# Designing a minibinder for the acid stress chaperone HdeA

The target is the acid stress chaperone HdeA from Alphaproteobacteria.

Target sequence: MPMRNSLFVLLSLVMAAGAASAEEASVDLAGIGGRTCAYWLSSRDHRQEGTVWIYGFWSGLNYVAVSSQQDQSKANDATMIAAVEAACKGKPSRILATAAWSAYIDSSGK

Starting binder: DSDDEERKERMIRKLESMISQVERLKERALRKTKDPTERREIKAGFDAVIEFLEYLLDKVENGDVDDDEIEFIEELD

Backbone model:
Amino acid sequence: MPMRNSLFVLLSLVMAAGAASAEEASVDLAGIGGRTCAYWLSSRDHRQEGTVWIYGFWSGLNYVAVSSQQDQSKANDATMIAAVEAACKGKPSRILATAAWSAYIDSSGK
Amino acid sequence: DSDDEERKERMIRKLESMISQVERLKERALRKTKDPTERREIKAGFDAVIEFLEYLLDKVENGDVDDDEIEFIEELD
């Protein structure tokens, strides 16, 4: 009456997949920049991630402004984040990047 | 219909031109910057701008751009 199970499976699967990931999304912070303003403001972790993203984005916008003979933003770090937050609260459904760019233009004296 | 298509084509050309310009500026800035940490920060900033412009370009091409986005694109430079 003892039960006996044969667990021998003779199938051997050899899968060699030594592919290095080239699509590293973490190198590109545009991921949260493509999320809504509501998403950015929805949690402390999202706010922190989006704030880092905004710093990088505005740095790029400063380069674009200088090369286009436009005024650069004069905002300091705290003013910059407050401006983007204000733009986001005005229309939470817009994407963060659009709000950040609009806030940049407003802060540049235009 | 002809006016809508012409407007769409103008937005596409503007976005493509701006992407190309920003890519050239990125290349120049990175060439002038040797510190590895600063290079990563500059690259991340430019890449975020380029990716955003590419996002808008895709929306225009698919007809998904809303009025706020159209106004934004038309006010670029």

Nothing here is tested at the bench: all structures and effects on binding are computed predictions.

## Ala29Val

The binder substitution Ala29Val: keep or toss, binding-wise?

Result: Toss; predicted binding worsens greatly. Ala29, in the binder's first helix, has no stable contact with the target, and the valine mutant cannot be placed reliably, so contacts offer no explanation. The starting design remains the current lead, the base for each mutant until one improves on it.

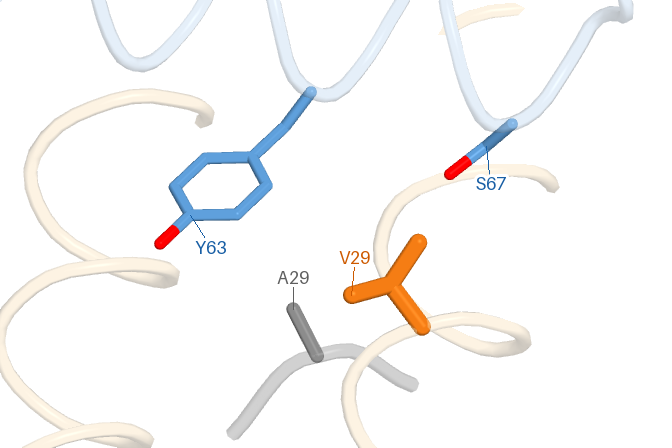
Ala29Val near target Tyr63 and Ser67, with the old side chain gray, the new one orange and target residues blue. Each close-up shows one of several predicted models, with close polar atoms joined by dashes; the text follows the consensus of the predictions, so the two can differ.

## Val49Trp, Phe72Ser, Asp77Lys

Which way does binding move with Val49Trp, Phe72Ser and Asp77Lys?

Result: Steeply downward, by prediction, with no reliable pose. Binder Val49, in helix 2, sits against target Gly60, Leu61, Val64 and Trp101, where tryptophan may be too bulky. Serine gives up the ring with which Phe72, in helix 3, covers target Thr98 and Trp101. Either could matter more than loop residue Asp77, which has no lasting contact.

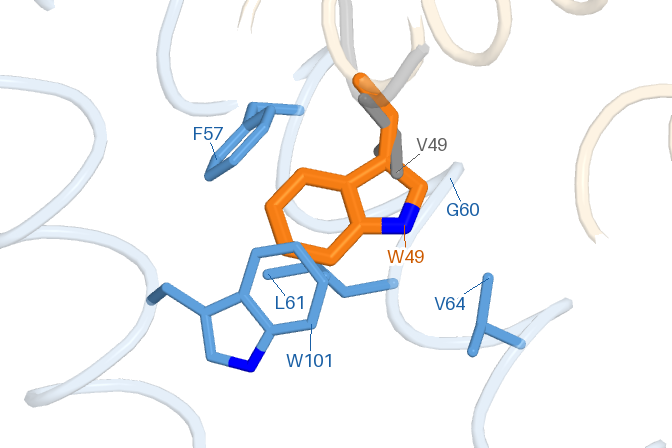
Val49Trp laid onto the earlier pose, with target Phe57, Gly60, Leu61, Val64 and Trp101.

## Ala48Phe, Tyr55Leu, Phe72Leu

Give a verdict on Ala48Phe, Tyr55Leu and Phe72Leu: tighter, looser or the same?

Result: Far looser, as modelled, and the binding position becomes uncertain. A large ring replaces binder Ala48, which only grazes target Phe57. Leucines replace the rings resting on target Ile95 (from Tyr55) and Thr98 and Trp101 (from Phe72). Crowding and lost packing are both plausible.

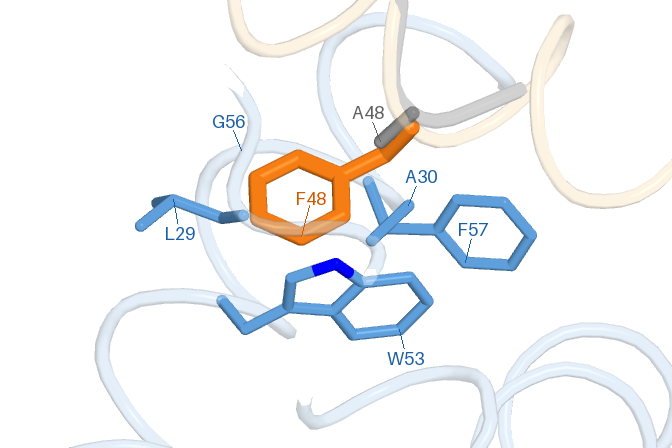
Ala48Phe laid onto the earlier pose, with target Trp53, Gly56 and Phe57.

## Ala48Val

Does the Ala48Val mutant bind more tightly than the current lead?

Result: Yes, it is predicted to bind more tightly. Where alanine merely brushes target Phe57, valine nestles against both Trp53 and Phe57. Its extra methyl groups probably fill a small hydrophobic gap beside helix 2. Binder Glu69 also gains contact with target Ile95. This mutant becomes the current lead.

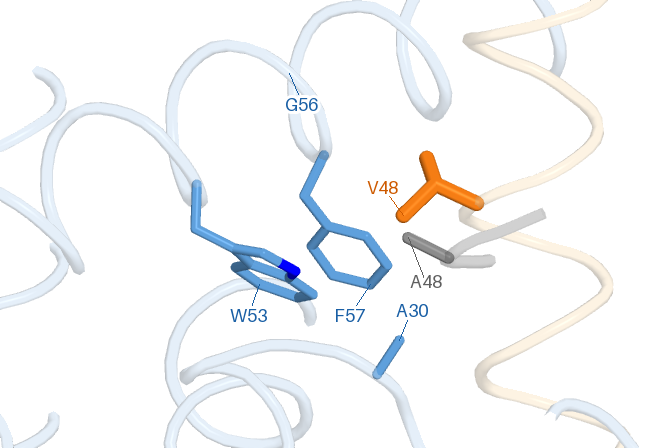
Ala48Val with target Trp53, Gly56 and Phe57.

## Val60Ala, Phe72Ile, Asp77Asn

Keep or toss Val60Ala, Phe72Ile and Asp77Asn?

Result: Keep; computed binding improves, and all three join the current lead. Binder Ile72 covers target Thr98 and Trp101 as phenylalanine does, so a ring appears unnecessary. Position 60 stays off the interface, and 77 still skims target Gln70. Binder Val22 gains target Val64, while Val49 loses target Trp101 and Glu69 loses target Ile95. No single substitution can take the credit.

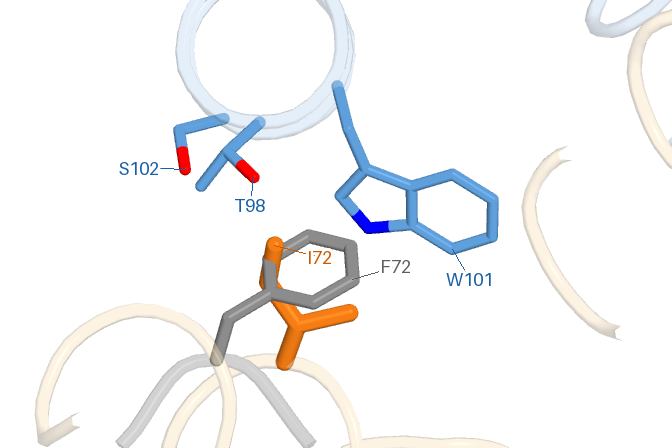
Phe72Ile with target Thr98, Trp101 and Ser102.

## Val22Ala, Leu53Ile, Tyr55Phe

Indicate the direction of any change in binding with Val22Ala, Leu53Ile and Tyr55Phe.

Result: Sharply downward in the model. Binder Ala22 no longer reaches target Val64, and Ile53, branched closer to the backbone than leucine, loses target Trp101. Position 55, by now resting on target Leu29, keeps that contact without its hydroxyl. The lost hydrophobic packing is the likelier cause.

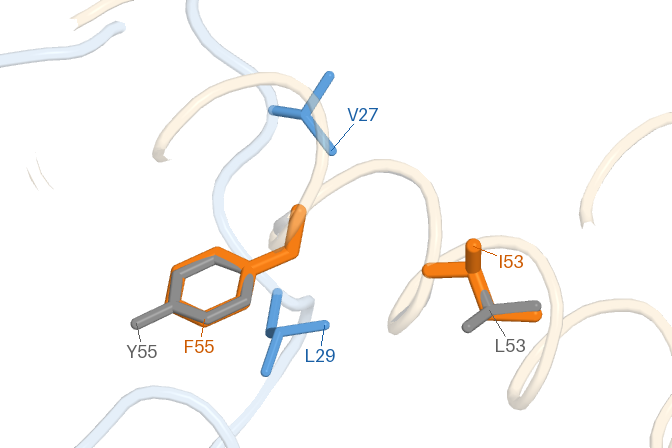
Tyr55Phe and Leu53Ile, the old binder laid onto the new pose, with target Val27 and Leu29.

## Asp58Glu

Is binding tighter, looser or the same with Asp58Glu?

Result: About the same, by prediction. The substitution lengthens a helix 2 side chain while preserving its charge, and neither form holds a steady contact with the target. It is not carried forward.

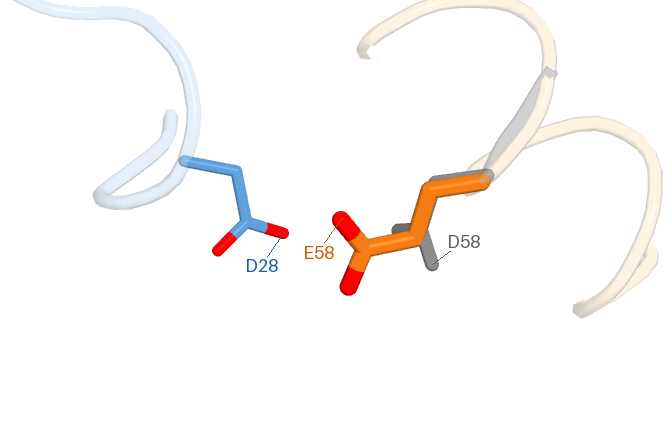
Asp58Glu near target Asp28.

## Ile42Leu, Glu69Gln

Do Ile42Leu and Glu69Gln give tighter binding than the current lead?

Result: Yes, tighter binding is expected, and both enter the current lead. Binder Leu42 lies against target Tyr63, as isoleucine does. Gln69 sheds a negative charge and lightly meets target Ile95 as well as Thr98. Leucine may suit the helix better, or a neutral amide this partly hydrophobic edge, but the contacts change too little to tell.

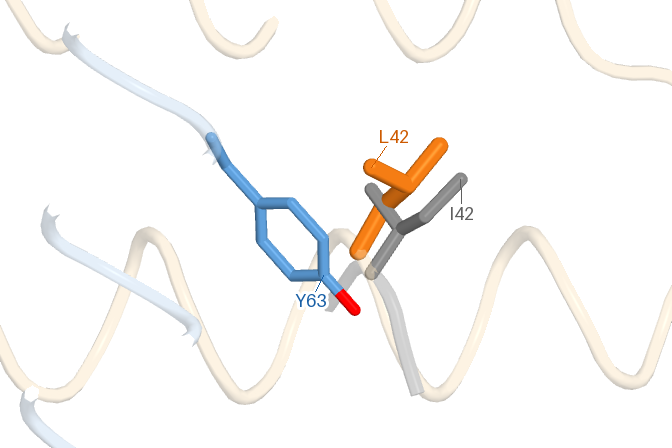
Ile42Leu with target Tyr63.

## Leu25Ser, Gly45Trp, Asp58Thr

Leu25Ser, Gly45Trp and Asp58Thr: keep or toss?

Result: Toss; modelled binding worsens greatly. Binder Gly45 passes close to target Gly60 and Tyr63. Tryptophan there presses on target Gly56, Ser59 and Tyr63, and the binder shifts, suggesting too little room. Ser25 retains only a slight touch on target Ser67, and Thr58 loses the contact with target Val27 that Asp58 makes in the current lead.

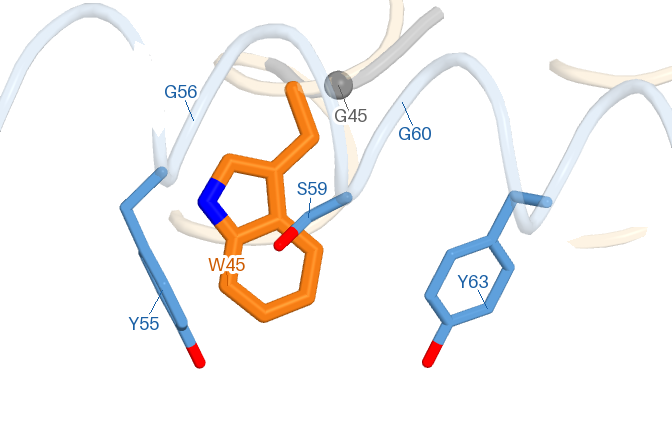
Gly45Trp with target Gly56, Ser59, Gly60 and Tyr63.

## Val22Thr, Phe46Leu, Glu54Lys

In which direction, if any, do Val22Thr, Phe46Leu and Glu54Lys move binding?

Result: Neither; predicted binding holds roughly level, and the current lead stays. Binder Thr22 loosens its hold on target Val64, Leu46 keeps target Tyr63 but loses Val64, and Lys54 gives up a faint contact with target Val27. Helix 1 may compensate: its Leu25 gains target Tyr63 and Val64, and its Ala29 gains target Tyr63.

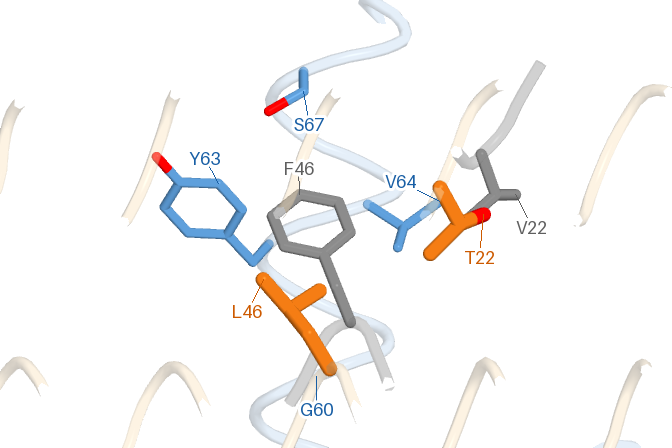
Phe46Leu and Val22Thr with target Tyr63, Val64 and Ser67.

## Phe46Met, Gln69Thr

What is the verdict on Phe46Met with Gln69Thr: tighter, looser or the same?

Result: Much looser, as computed. Binder Met46 still reaches target Tyr63 and Val64, though a flexible chain may cover them less well than a flat ring. The shorter Thr69 loses its light touch on target Ile95, and neighbouring Asp68 loses its salt bridge to target Arg94. Either substitution could be responsible.

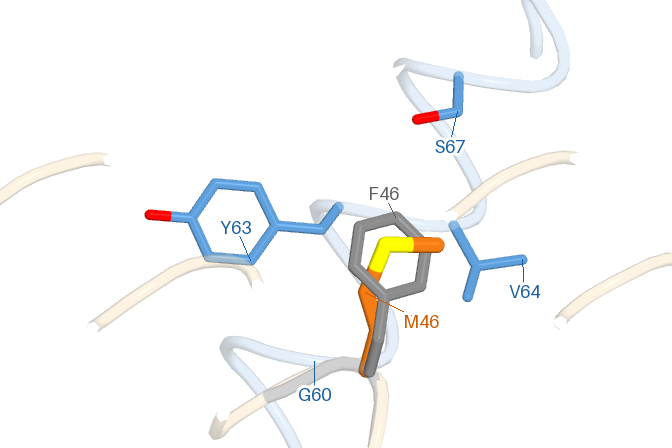
Phe46Met with target Tyr63 and Val64.

## Phe46Leu, Val48Ala, Phe52Ala

Does the mutant with Phe46Leu, Val48Ala and Phe52Ala bind more tightly than the current lead?

Result: No; predicted binding is weaker, and the pose differs. Binder Phe52 fills a hydrophobic site formed by target Leu29, Phe57, Ala97, Thr98 and Trp101, whereas Ala52 only brushes target Leu11, Val14, Met15 and Val27. Leu46 moves to target Gly56, while Ala48 keeps target Trp53 and Phe57. Losing the Phe52 ring plausibly unseats the binder.

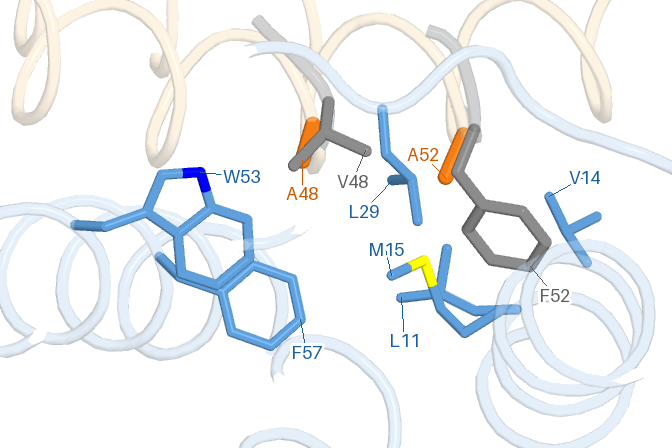
Phe52Ala and Val48Ala, the old binder laid onto the new pose, with target Leu11, Val14, Met15, Trp53 and Phe57.

## Ala29Val

On the current lead, is Ala29Val one to keep or toss?

Result: Toss; binding worsens in the model. Alanine and valine both just graze target Ser67, so contacts leave the loss unexplained. Valine fares poorly here in both backgrounds, perhaps because its branched side chain suits helix 1 less well.

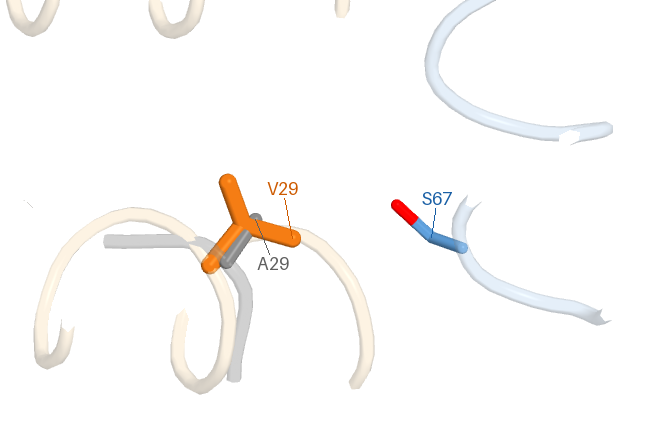
Ala29Val near target Ser67.

## Phe46Leu, Glu51Leu

Which way does binding go with Phe46Leu and Glu51Leu?

Result: Far downward, by prediction, with a different pose. Binder Glu51 lies along target Leu29 and Ala30 and hydrogen-bonds to the Ala30 backbone. Leucine's side chain cannot make that bond and loses contact. Leu46 leaves target Tyr63 and Val64 for Gly56. Since Phe46Leu is tolerated in one earlier mutant, suspicion falls on Glu51Leu or the combination.

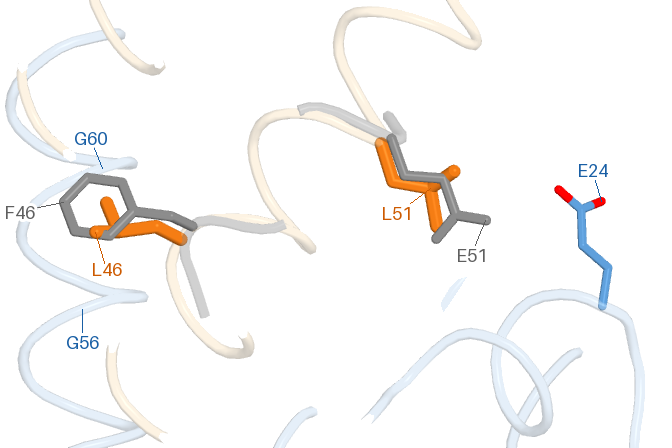
Phe46Leu and Glu51Leu, the old binder laid onto the new pose, with target Glu24, Gly56 and Gly60.

## Phe52Arg

Tighter, looser or the same with Phe52Arg?

Result: Looser, as modelled. The binder adopts another pose, with Arg52 only skimming target Ala25. The hydrophobic site between target Phe57 and Trp101 probably disfavors a buried charge. Made alone, this substitution directly shows the predicted value of Phe52.

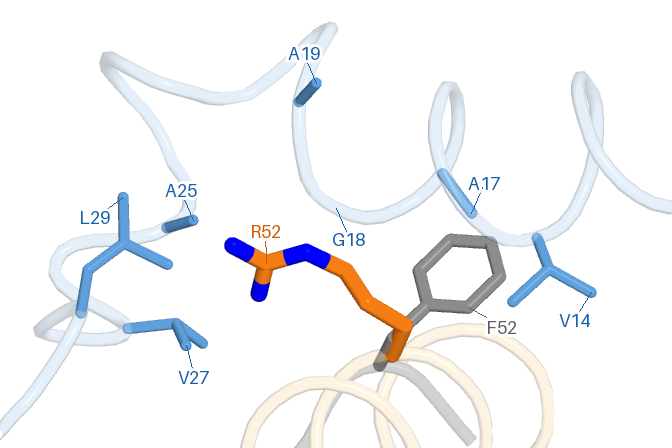
Phe52Arg, the old binder laid onto the new pose, with target Ala25, Val27 and Leu29.

## Glu51Lys, Gln69His, Ile72Val

Do Glu51Lys, Gln69His and Ile72Val bind the target more tightly than the current lead does?

Result: No; computed binding is far weaker. Binder Lys51 loses target Leu29 and Ala30, hydrogen bond included, while His69 and Val72 preserve their positions' contacts. Elsewhere, binder Val22, Leu53 and Asp68 let go of target Val64, Trp101 and Arg94, respectively. A new hydrogen bond from binder Glu75 to target Trp101 apparently cannot offset such widespread loosening.

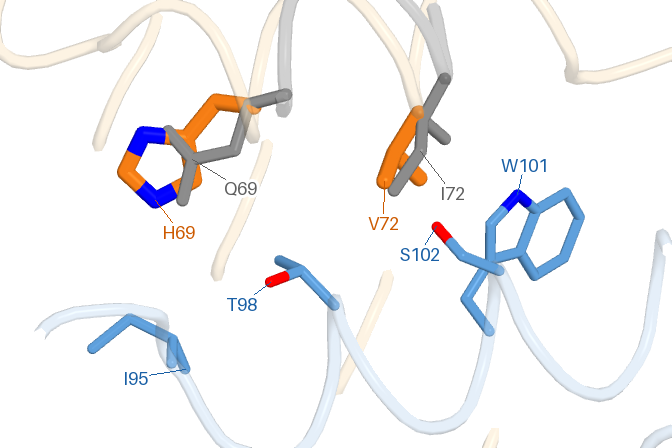
Ile72Val and Gln69His with target Ile95, Thr98 and Trp101.

## Phe46Met, Leu53Lys

Phe46Met with Leu53Lys: keep or toss?

Result: Toss; a large loss of binding is predicted. Binder Met46 holds target Tyr63 but not Val64, and Lys53 makes only glancing contact with target Trp101, whose ring likely prefers leucine to a charged neighbour. Both Met46 mutants fare badly, though neither isolates methionine.

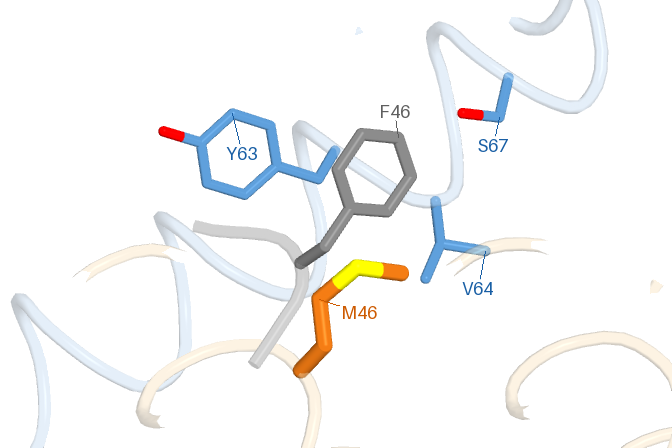
Phe46Met with target Tyr63, Val64 and Ser67.

## Val22Thr, Glu41Tyr, Val48Ala

Indicate the direction of any change with Val22Thr, Glu41Tyr and Val48Ala.

Result: Downward; modelled binding deteriorates. Binder Ala48 keeps target Phe57 but loses Trp53, and Thr22 slackens against target Val64. Tyr41, like glutamate, only brushes target Tyr63, while binder Tyr55 gains target Ile95. Reversing the helpful Ala48Val substitution is the likeliest cause.

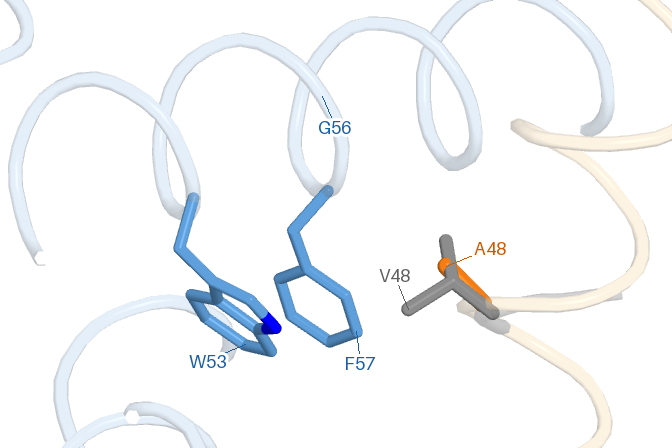
Val48Ala with target Trp53, Gly56 and Phe57.

## Glu71Arg

Give a verdict on Glu71Arg: tighter, looser or the same?

Result: Essentially the same, by prediction, so it is not adopted. Neither charge at this helix 3 position engages the target. Binder Tyr55 gains target Ile95, while Phe52 loses target Leu29, Asp58 loses target Val27, and Glu51 loses its bond to the target's Ala30 backbone. That hydrogen bond alone therefore seems dispensable.

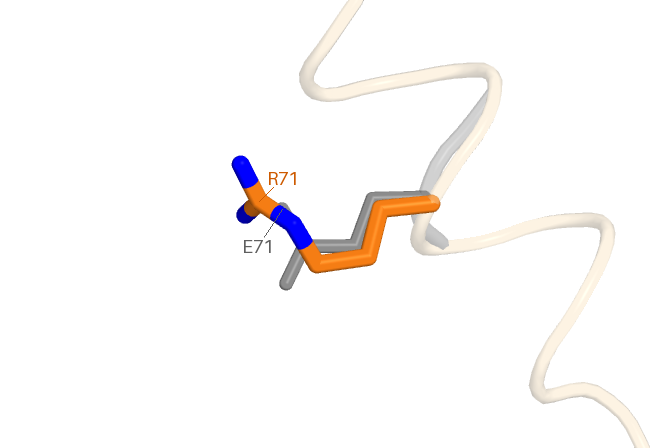
Glu71Arg, with no target residue close enough to be drawn.

## The final design

The best design carries Ile42Leu, Ala48Val, Val60Ala, Glu69Gln, Phe72Ile and Asp77Asn. It is predicted to bind far better than the start, with a confidently modelled interface.

Final binder: DSDDEERKERMIRKLESMISQVERLKERALRKTKDPTERRELKAGFDVVIEFLEYLLDKAENGDVDDDQIEIIEELN

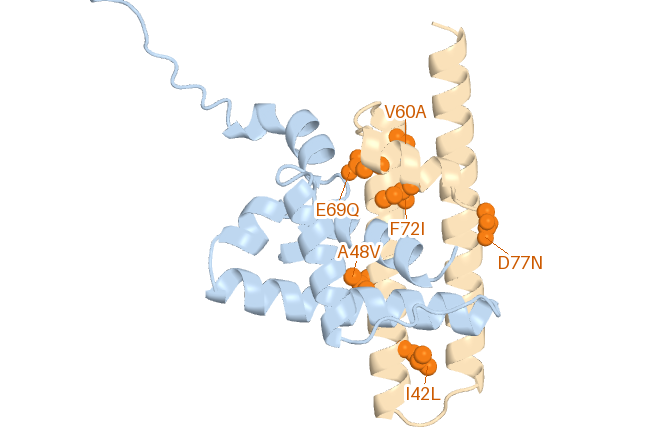
The final complex, with the target pale blue, the binder pale orange and side chains that differ from the start as orange spheres.

## What this target wants from a binder

The predictions favor a closely fitted hydrophobic face on binder helix 2. The firmest evidence supports Phe52, among target Leu29, Phe57, Ala97, Thr98 and Trp101, and Val48, against target Trp53 and Phe57. Beside them, binder Val49 meets target Phe57, Gly60 and Leu61.

Nonpolar side chains also cover the flanks. Binder Leu53, Ile72 and Leu76 surround target Trp101, while binder Leu42, Phe46, Val22 and Leu25 line the helix bearing target Tyr63, Val64 and Ser67. At the rim, the favored design uses Glu51 and Tyr55 against the target loop around Leu29, and acidic Asp68 against target Lys91 and Arg94.

The predictions argue against arginine at binder position 52 and valine at 29. Less certainly, since these come only in combinations, they disfavor large rings at 45, 48 and 49, alanine at 52, methionine at 46, and replacing Glu51 or Leu53. Away from the interface, Asp58Glu and Glu71Arg offer no predicted gain.